Student: The target is a DUF6876 domain-containing protein from Aquimarina: MKSKQFILNQLASCKNSSNIYYHYLTEAYYTNGIIQLAELCECDWFINEALVICELFKDLVPFITIDFKKTDNNSKVIYSDGAAKELYRKEYNITNFPLDKQRLFFCNNTLQLPNEL

The starting antibody Fv, numbered sequentially along each chain, is: VH: DVQLQESGPSLVKPSQTLSLTCSVTGDSVDSRNWSWIRKFPGNRLEYMGYVLPDGRTFYNPSLKSRISITRDTSKNQYYLDLNSVTTEDTATYYCANMKNDYWGQGTLVTVSA VL: DIVLTQSPATLSVTPGNSVSLSCRASQSVNSYLHWYQQKSHESPRLLIKYATRLESGIPSRFSGSGSGTDFTLSINSVETEDFGMYFCQQVEKQPLTFGGGTKLEIK

Co-folded model of the target and the binder:
């Protein structure tokens, strides 16, 4: 597993979302930055779950913010709309995720990193 | 609104290619992933493969050298070709979009000499 | 491939009674498990997505539970229209696979 700073630097370099990829289960899209996140953090489970949960709300709100945050014993992911209203949350018992926090955006049927918007 | 309809032969001889067409109405064939599923005698279901909106395909490894899924956007159809069939390929074949639970009526294809 | 084992193979029930259908996976599929119904001469019909999410238009007497390797479809107060085949499907890992089915029939 790569160091935290290496991962953060790699993710910061993901800016253009011209390469988009298809998620067959939800029929949504995701960017190269999301692929990089999944590979660097070994977190396909997070990407798949985020896409599945966003499917519940994509017809209700035009924009979804996904915030992953580590706590002392757990991790949690909070889904909110563009006005910070909470839509959904889920806690996870995850001990090996390399980052303390990570934000994703879902809009226009596409999951992406904030710096790719 | 979305309707799927399978068409093709009901009888195919061993060693031939089984070719089926799925006609899609109410949606574009290049806007969703479209699947082929088959149901054998005895009620066993097998997911055969799909074609994505950009034209890429996935095939079940059990079929990989025999299966081809293609599409024609001008006719709004997608196709199944299964090469070198045997009697074990006798099944009811469905075209489907799994995410939205769209299914064709199913077509029984018998492989018999 | 992930093998899904459904039990029982056949379940006979008097309308009005409740039943539970089992699906067991050969390895964890987390919550990526769907349930389908197929009546005679009909196409499959999605009942439950992601182990517990009831599809729009499906009667509330249907419910799903479980995660990991053990999953249950429950039908509270079976109605005559519920008789037919029930299949689980895992969507965790390619190739997608189905269980062998449970036949629900009138007692």
């Amino acid at each position: 597993m790569k160091s935290k700073q290496f991962i953060l630097n790699q993710l910061a370099s993901c800016k253009n979302s011209s390469n988009i990829y298809y998620h067959y289960l939800t029929e949504a899209y995701y960017t190269n930055g999301i692929i990089q996140l999944a590979e660097l953090c070994e977190c396909d489970w997070f990407i798949n779950e985020a896409l599945v949960i966003c499917e519940l709300f994509k017809d209700l709100v035009p924009f979804i913010t996904i915030d992953f945050k580590k706590t002392d014993n757990n991790s949690k992911v909070i889904y909110s709309d563009g006005a910070a209203k909470e839509l959904y949350r889920k806690e996870y018992n995850i001990t090996n995720f390399p980052l303390d926090k990570q934000r994703l955006f879902f809009c226009n049927n596409t999951l992406q990193l904030p710096n790719e918007l | 609104d979305v309707q799927l309809q399978e068409s093709g032969p009901s009888l195919v001889k061993p060693s031939q290619t089984l070719s089926l067409t799925c006609s899609v109405t109410g949606d574009s064939v290049d806007s969703r992933n479209w699947s082929w599923i088959r149901k054998f005698p005895g009620n066993r279901l097998e997911y055969m493969g799909y074609v994505l909106p950009d034209g890429r395909t996935f095939y079940n490894p059990s079929l990989k050298s025999r299966i081809s899924i293609t599409r024609d956007t001008s006719k709004n159809q997608y196709y199944l070709d299964l090469n070198s069939v045997t009697t074990e390929d006798t099944a009811t074949y469905y075209c489907a979009n799994m995410k939205n639970d769209y299914w064709g009526q199913g077509t029984l294809v018998t492989v018999s000499a | 491939d992930i093998v899904l084992t459904q039990s029982p193979a056949t379940l006979s029930v008097t309308p009005g009674n409740s039943v539970s259908l089992s699906c067991r996976a050969s390895q964890s599929v987390n919550s990526y498990l769907h349930w389908y119904q197929q009546k005679s001469h009909e196409s499959p019909r999605l009942l439950i997505k992601y182990a517990t999410r009831l599809e729009s238009g499906i009667p509330s007497r249907f419910s799903g539970s479980g995660s990991g390797t053990d999953f249950t479809l429950s039908i509270n107060s079976v109605e005559t229209e519920d008789f037919g085949m029930y299949f689980c499907q895992q969507v965790e890992k390619q190739p997608l696979t189905f269980g062998g089915g449970t036949k629900l029939e009138i007692k």

Where do they meet?

Tutor: At the target's Tyr21 to Glu27 stretch and its helical residues from Trp45 to Leu56, with Lys90 and Ile94 nearby. All structures and binding effects here are computed, not measured.

Student: How does the candidate with heavy Pro53→Leu and light Tyr32→Phe rank against our reference, the starting design?

Tutor: Far below it in predicted binding, with no reliable pose. Pro53 rests on target Tyr22, while Tyr32 only grazes the helix. Losing proline's rigidity may unsettle its loop, but neither substitution is tested alone.

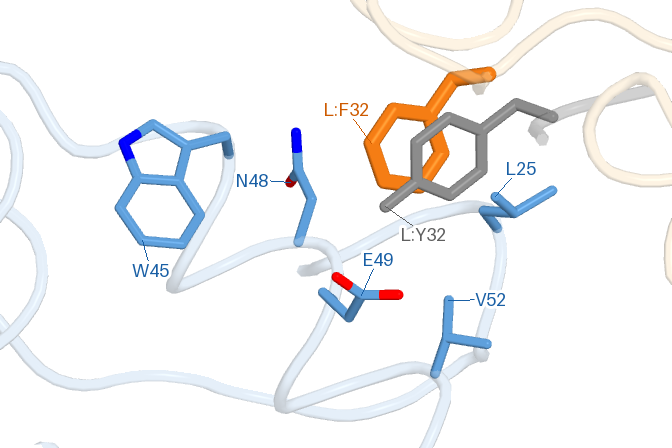
Light Tyr32→Phe near target Trp45, Asn48 and Glu49, with the old side chain gray, the new orange and the target blue. These views use one predicted model apiece and draw its polar contacts as dashes; the discussion ignores those that don't recur across predictions.

Student: Does heavy Arg32→Leu with heavy Lys99→Val retain, exceed or fall short of the reference's binding?

Tutor: It is predicted to fall far short, and its placement is uncertain. Arg32 and Lys99 form salt bridges with target Glu27 and Glu55, respectively. Hydrocarbon replacements probably leave those acids without partners.

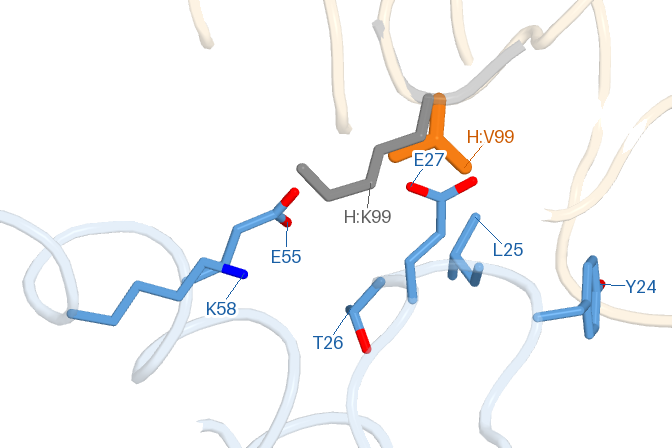
Heavy Lys99→Val, overlaid on the earlier pose, near target Glu27 and Glu55.

Student: Do heavy Leu52→Ser, heavy Pro53→Thr and light Tyr50→Lys hurt binding?

Tutor: Yes, badly, in the prediction, and no convincing complex emerges. Leu52 and Pro53 cover target Tyr22, and Tyr50 covers Leu25 and Val52. Polar replacements plausibly suit these greasy surfaces poorly.

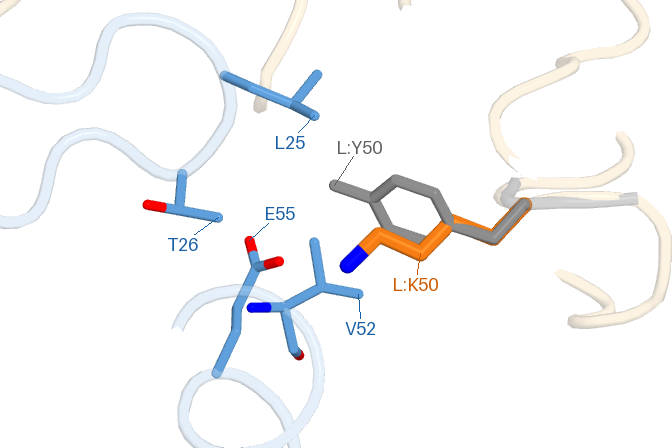
Light Tyr50→Lys, overlaid on the earlier pose, near target Leu25 and Val52.

Student: Does heavy Lys99→His with light Asn30→Phe bind more tightly?

Tutor: Yes, it is predicted to, and becomes the reference. His99 keeps lysine's packing on target Thr26 and Glu27, trading the salt bridge for hydrogen bonds to Glu27, Glu55 and the Thr26 backbone. Light Tyr50 and Arg53 also gain hydrogen bonds. Position 30 makes no steady contact either way, so histidine seems the likelier contributor.

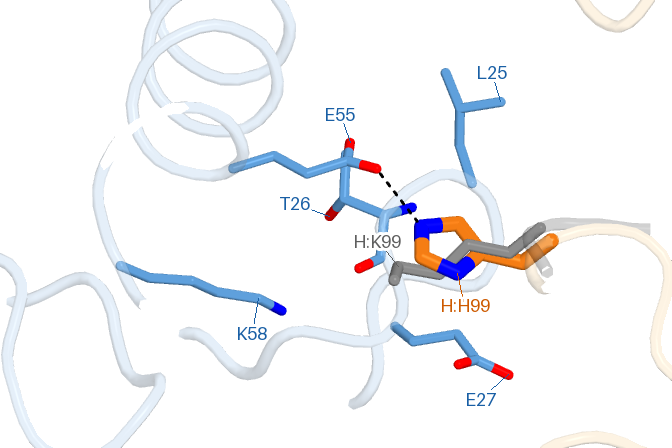
Heavy Lys99→His near target Thr26, Glu27 and Glu55.

Student: Do heavy Asn33→Arg, heavy Leu52→Phe and light Tyr50→Asp reduce affinity?

Tutor: Yes, predicted affinity drops sharply, leaving no dependable pose. Asn33 and Leu52 both touch target Tyr22, where larger residues may crowd. Aspartate would also put a negative charge where Tyr50 hydrogen-bonds to target Glu55.

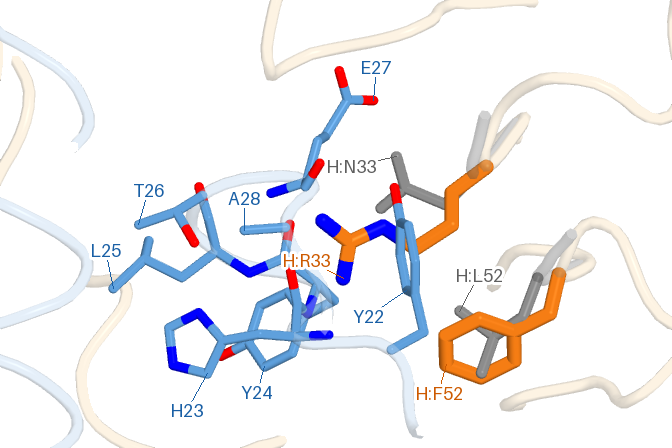
Heavy Asn33→Arg and Leu52→Phe, overlaid on the earlier pose, near target Tyr22 and Tyr24.

Student: Where does heavy Ser31→Gly with heavy Asn33→Val rank?

Tutor: Below the reference in predicted binding. Gly31 merely brushes target Tyr22. Val33 packs against Tyr22 and Tyr24 and bonds to Glu27 through its backbone, but Asn33's hydrogen bonds to Tyr22 disappear. So do His99's to Glu27 and Glu55, which may explain the decline.

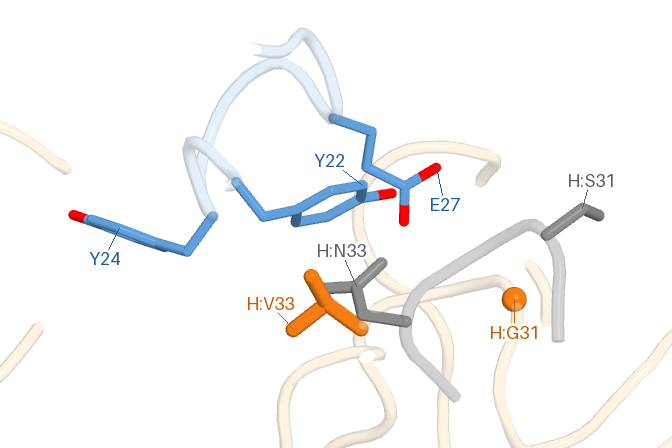
Heavy Asn33→Val and Ser31→Gly near target Tyr22, Tyr24 and Glu27.

Student: How does heavy Ser31→Gly with light Tyr32→Phe compare?

Tutor: It exceeds the reference's predicted binding and replaces it. Without its hydroxyl, the light 32 ring moves from target Leu25 onto Asn48 and Glu49, and light Phe30 reaches Trp45. That packing may outweigh the polar contacts lost by light Lys49 and Tyr50. Gly31 still only skims Tyr22. Both substitutions appear in earlier, lower-ranked candidates, so context seems to matter.

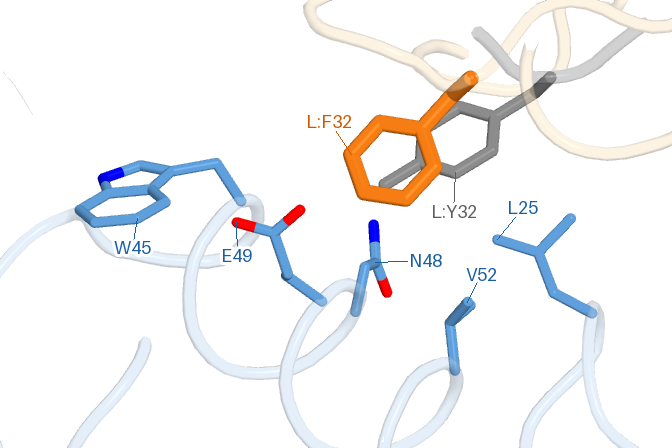
Light Tyr32→Phe near target Leu25, Asn48 and Glu49.

Student: Do heavy Asn33→Phe and heavy Arg56→Val hurt?

Tutor: Yes, modelled binding suffers greatly, and the pose is unresolved. Arg56 hardly meets the target, whereas Asn33 hydrogen-bonds to Tyr22 and the Tyr24 backbone. I suspect a phenyl ring is too bulky there.

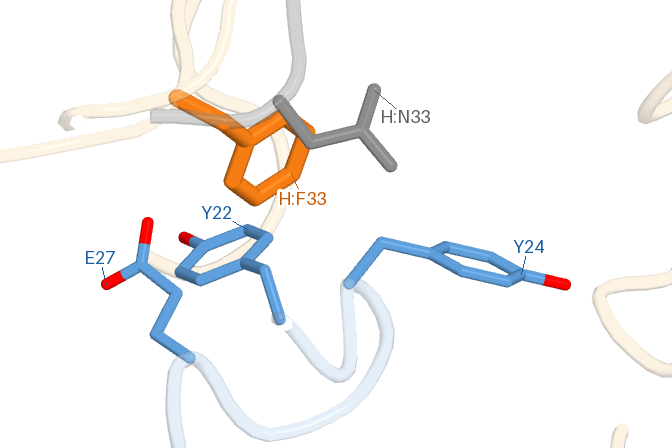
Heavy Asn33→Phe near target Tyr22, Tyr24 and Glu27.

Student: Is binding tighter with heavy Leu52→Ile and light Arg53→Ile?

Tutor: No, it is predicted to be weaker. The isoleucines keep their predecessors' contacts with target Tyr22 and Leu56, respectively. Target Glu27 loses a hydrogen bond from heavy Asn100 but gains one from the heavy Asn33 backbone, so the contacts offer no clear explanation.

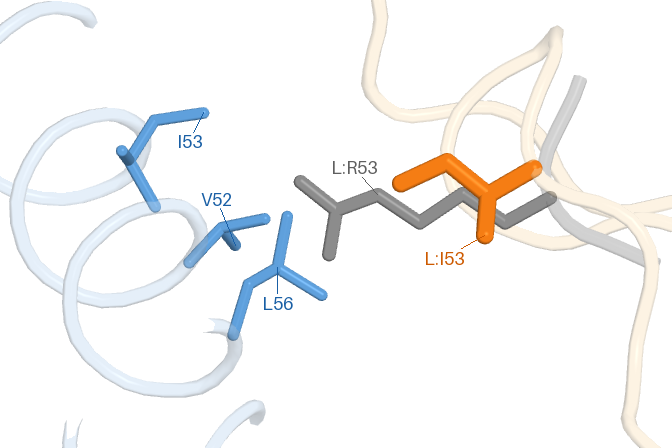
Light Arg53→Ile near target Val52, Ile53 and Leu56.

Student: Do heavy Arg56→Trp and light Glu92→Lys lower affinity?

Tutor: Yes, computed affinity falls steeply, with no trustworthy pose. Arg56 only grazes target Tyr21 and Tyr22, and Glu92 only Tyr24 and Asn48. Added bulk or reversed charge could matter, but such faint contacts don't settle it.

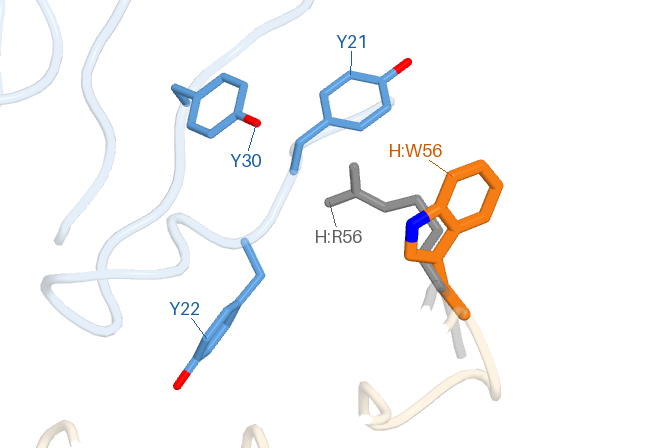
Heavy Arg56→Trp, overlaid on the earlier pose, near target Tyr21 and Tyr22.

Student: How does heavy His99→Thr with light Val91→Arg rank?

Tutor: Far below the reference in predicted binding, without a settled pose. Threonine is probably too short to span the target's Leu25 backbone and Glu55 as His99 does. Arginine also brings bulk and charge where Val91 sits against Leu25.

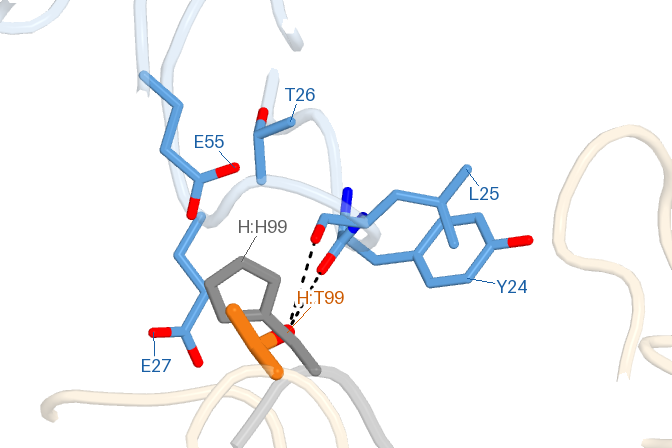
Heavy His99→Thr near target Leu25, Glu27 and Glu55.

Student: How do heavy Asn33→His, light Ser31→Asn and light Phe32→Arg compare?

Tutor: Together they fall far short in predicted binding. His33 hydrogen-bonds to target Tyr22 and Glu27, though Asn33's bond to the Tyr24 backbone goes. Light 31 stays peripheral, and Arg32 gives up phenylalanine's packing on Asn48 and Glu49. That loss may outweigh the new polar contacts.

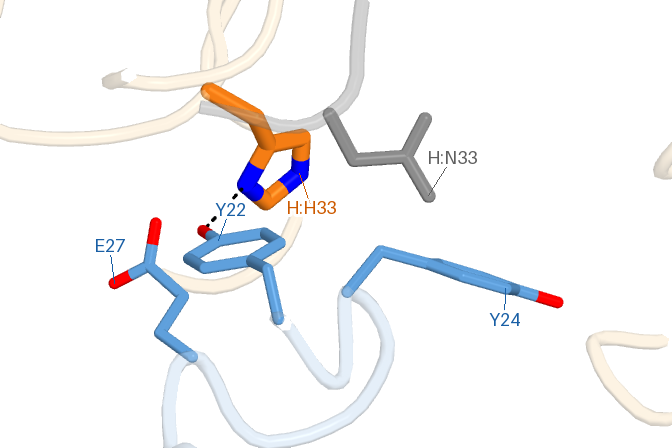
Heavy Asn33→His near target Tyr22, Tyr24 and Glu27.

Student: Do heavy Asn33→Val, heavy Asn100→Asp and light Glu92→Gly hurt?

Tutor: No, they are predicted to help, giving a new reference. Val33 trades asparagine's hydrogen bonds for packing on target Tyr24 and Glu27 and a backbone bond to Glu27. This time His99 keeps its bond to Glu55. Light 92 remains marginal, while heavy Arg56 gains packing on Tyr21 and light Phe30 on Ile94. These gains may offset Asp100, which swaps a hydrogen bond to Glu27 for a nearby like charge. No single substitution can take the credit.

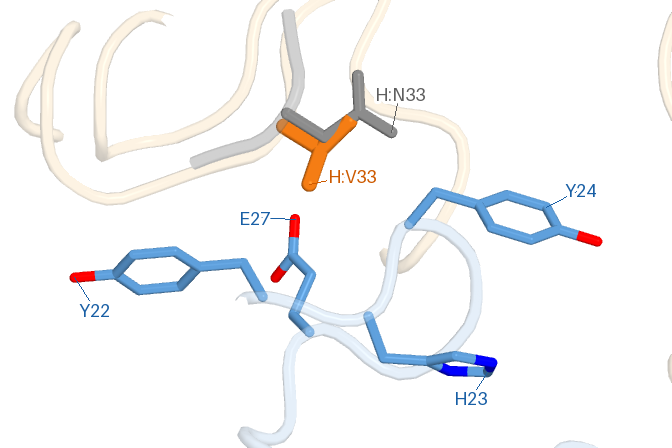
Heavy Asn33→Val near target Tyr22, Tyr24 and Glu27.

Student: Does heavy His99→Tyr with light Val91→Gln bind more tightly?

Tutor: No, far less tightly by prediction, and its position is unclear. Tyrosine may be too long to reproduce His99's bonds to the target's Thr26 backbone and Glu55, while glutamine puts a polar group against Leu25.

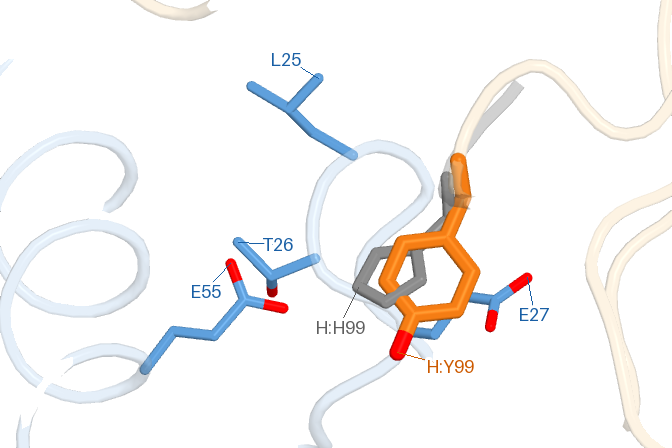
Heavy His99→Tyr, overlaid on the earlier pose, near target Thr26, Glu27 and Glu55.

Student: Do heavy Tyr50→Gln and light Arg53→Tyr reduce affinity?

Tutor: Yes, expected affinity drops greatly, and no credible pose appears. Glutamine removes the ring lying on target Tyr24, and tyrosine replaces the flexible arginine resting on Leu56. Either could be responsible.

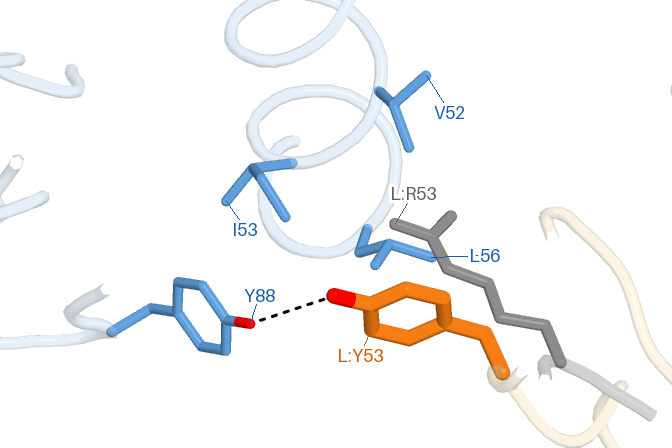
Light Arg53→Tyr near target Val52, Ile53 and Leu56.

Student: Which design is best overall?

Tutor: The one carrying heavy Ser31→Gly, Asn33→Val, Lys99→His and Asn100→Asp, with light Asn30→Phe, Tyr32→Phe and Glu92→Gly. Its modelled interface is confident, and it is predicted to bind far better than the start.

Its sequence is: VH: DVQLQESGPSLVKPSQTLSLTCSVTGDSVDGRVWSWIRKFPGNRLEYMGYVLPDGRTFYNPSLKSRISITRDTSKNQYYLDLNSVTTEDTATYYCANMHDDYWGQGTLVTVSA VL: DIVLTQSPATLSVTPGNSVSLSCRASQSVFSFLHWYQQKSHESPRLLIKYATRLESGIPSRFSGSGSGTDFTLSINSVETEDFGMYFCQQVGKQPLTFGGGTKLEIK

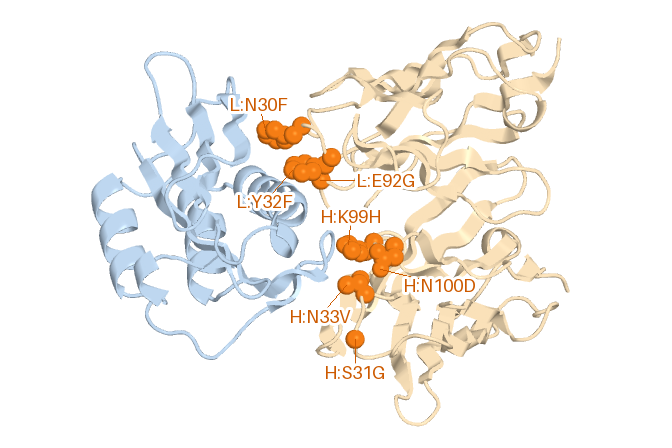
The whole final complex, with the target pale blue, the binder pale orange and side chains that differ from the start as orange spheres.

Student: What does this target want from a binder?

Tutor: The predictions favor hydrogen-bond donors around its Glu27 and Glu55, supplied by heavy Arg32, Asn97 and His99. They favor nonpolar or aromatic cover for its Tyr22, Tyr24 and Leu25, from heavy Val33, Tyr50, Leu52 and Pro53 and light Tyr50, Val91 and Leu96. Along the helix, they favor phenylalanines at light 30 and 32, with light Arg53 against Leu56.

They disfavor large side chains at heavy 33, charge at light 32, 50 or 91, polar replacements at heavy 50, 52 and 53, and removing the donors facing the glutamates. Since substitutions always come in groups here, each preference remains an inference.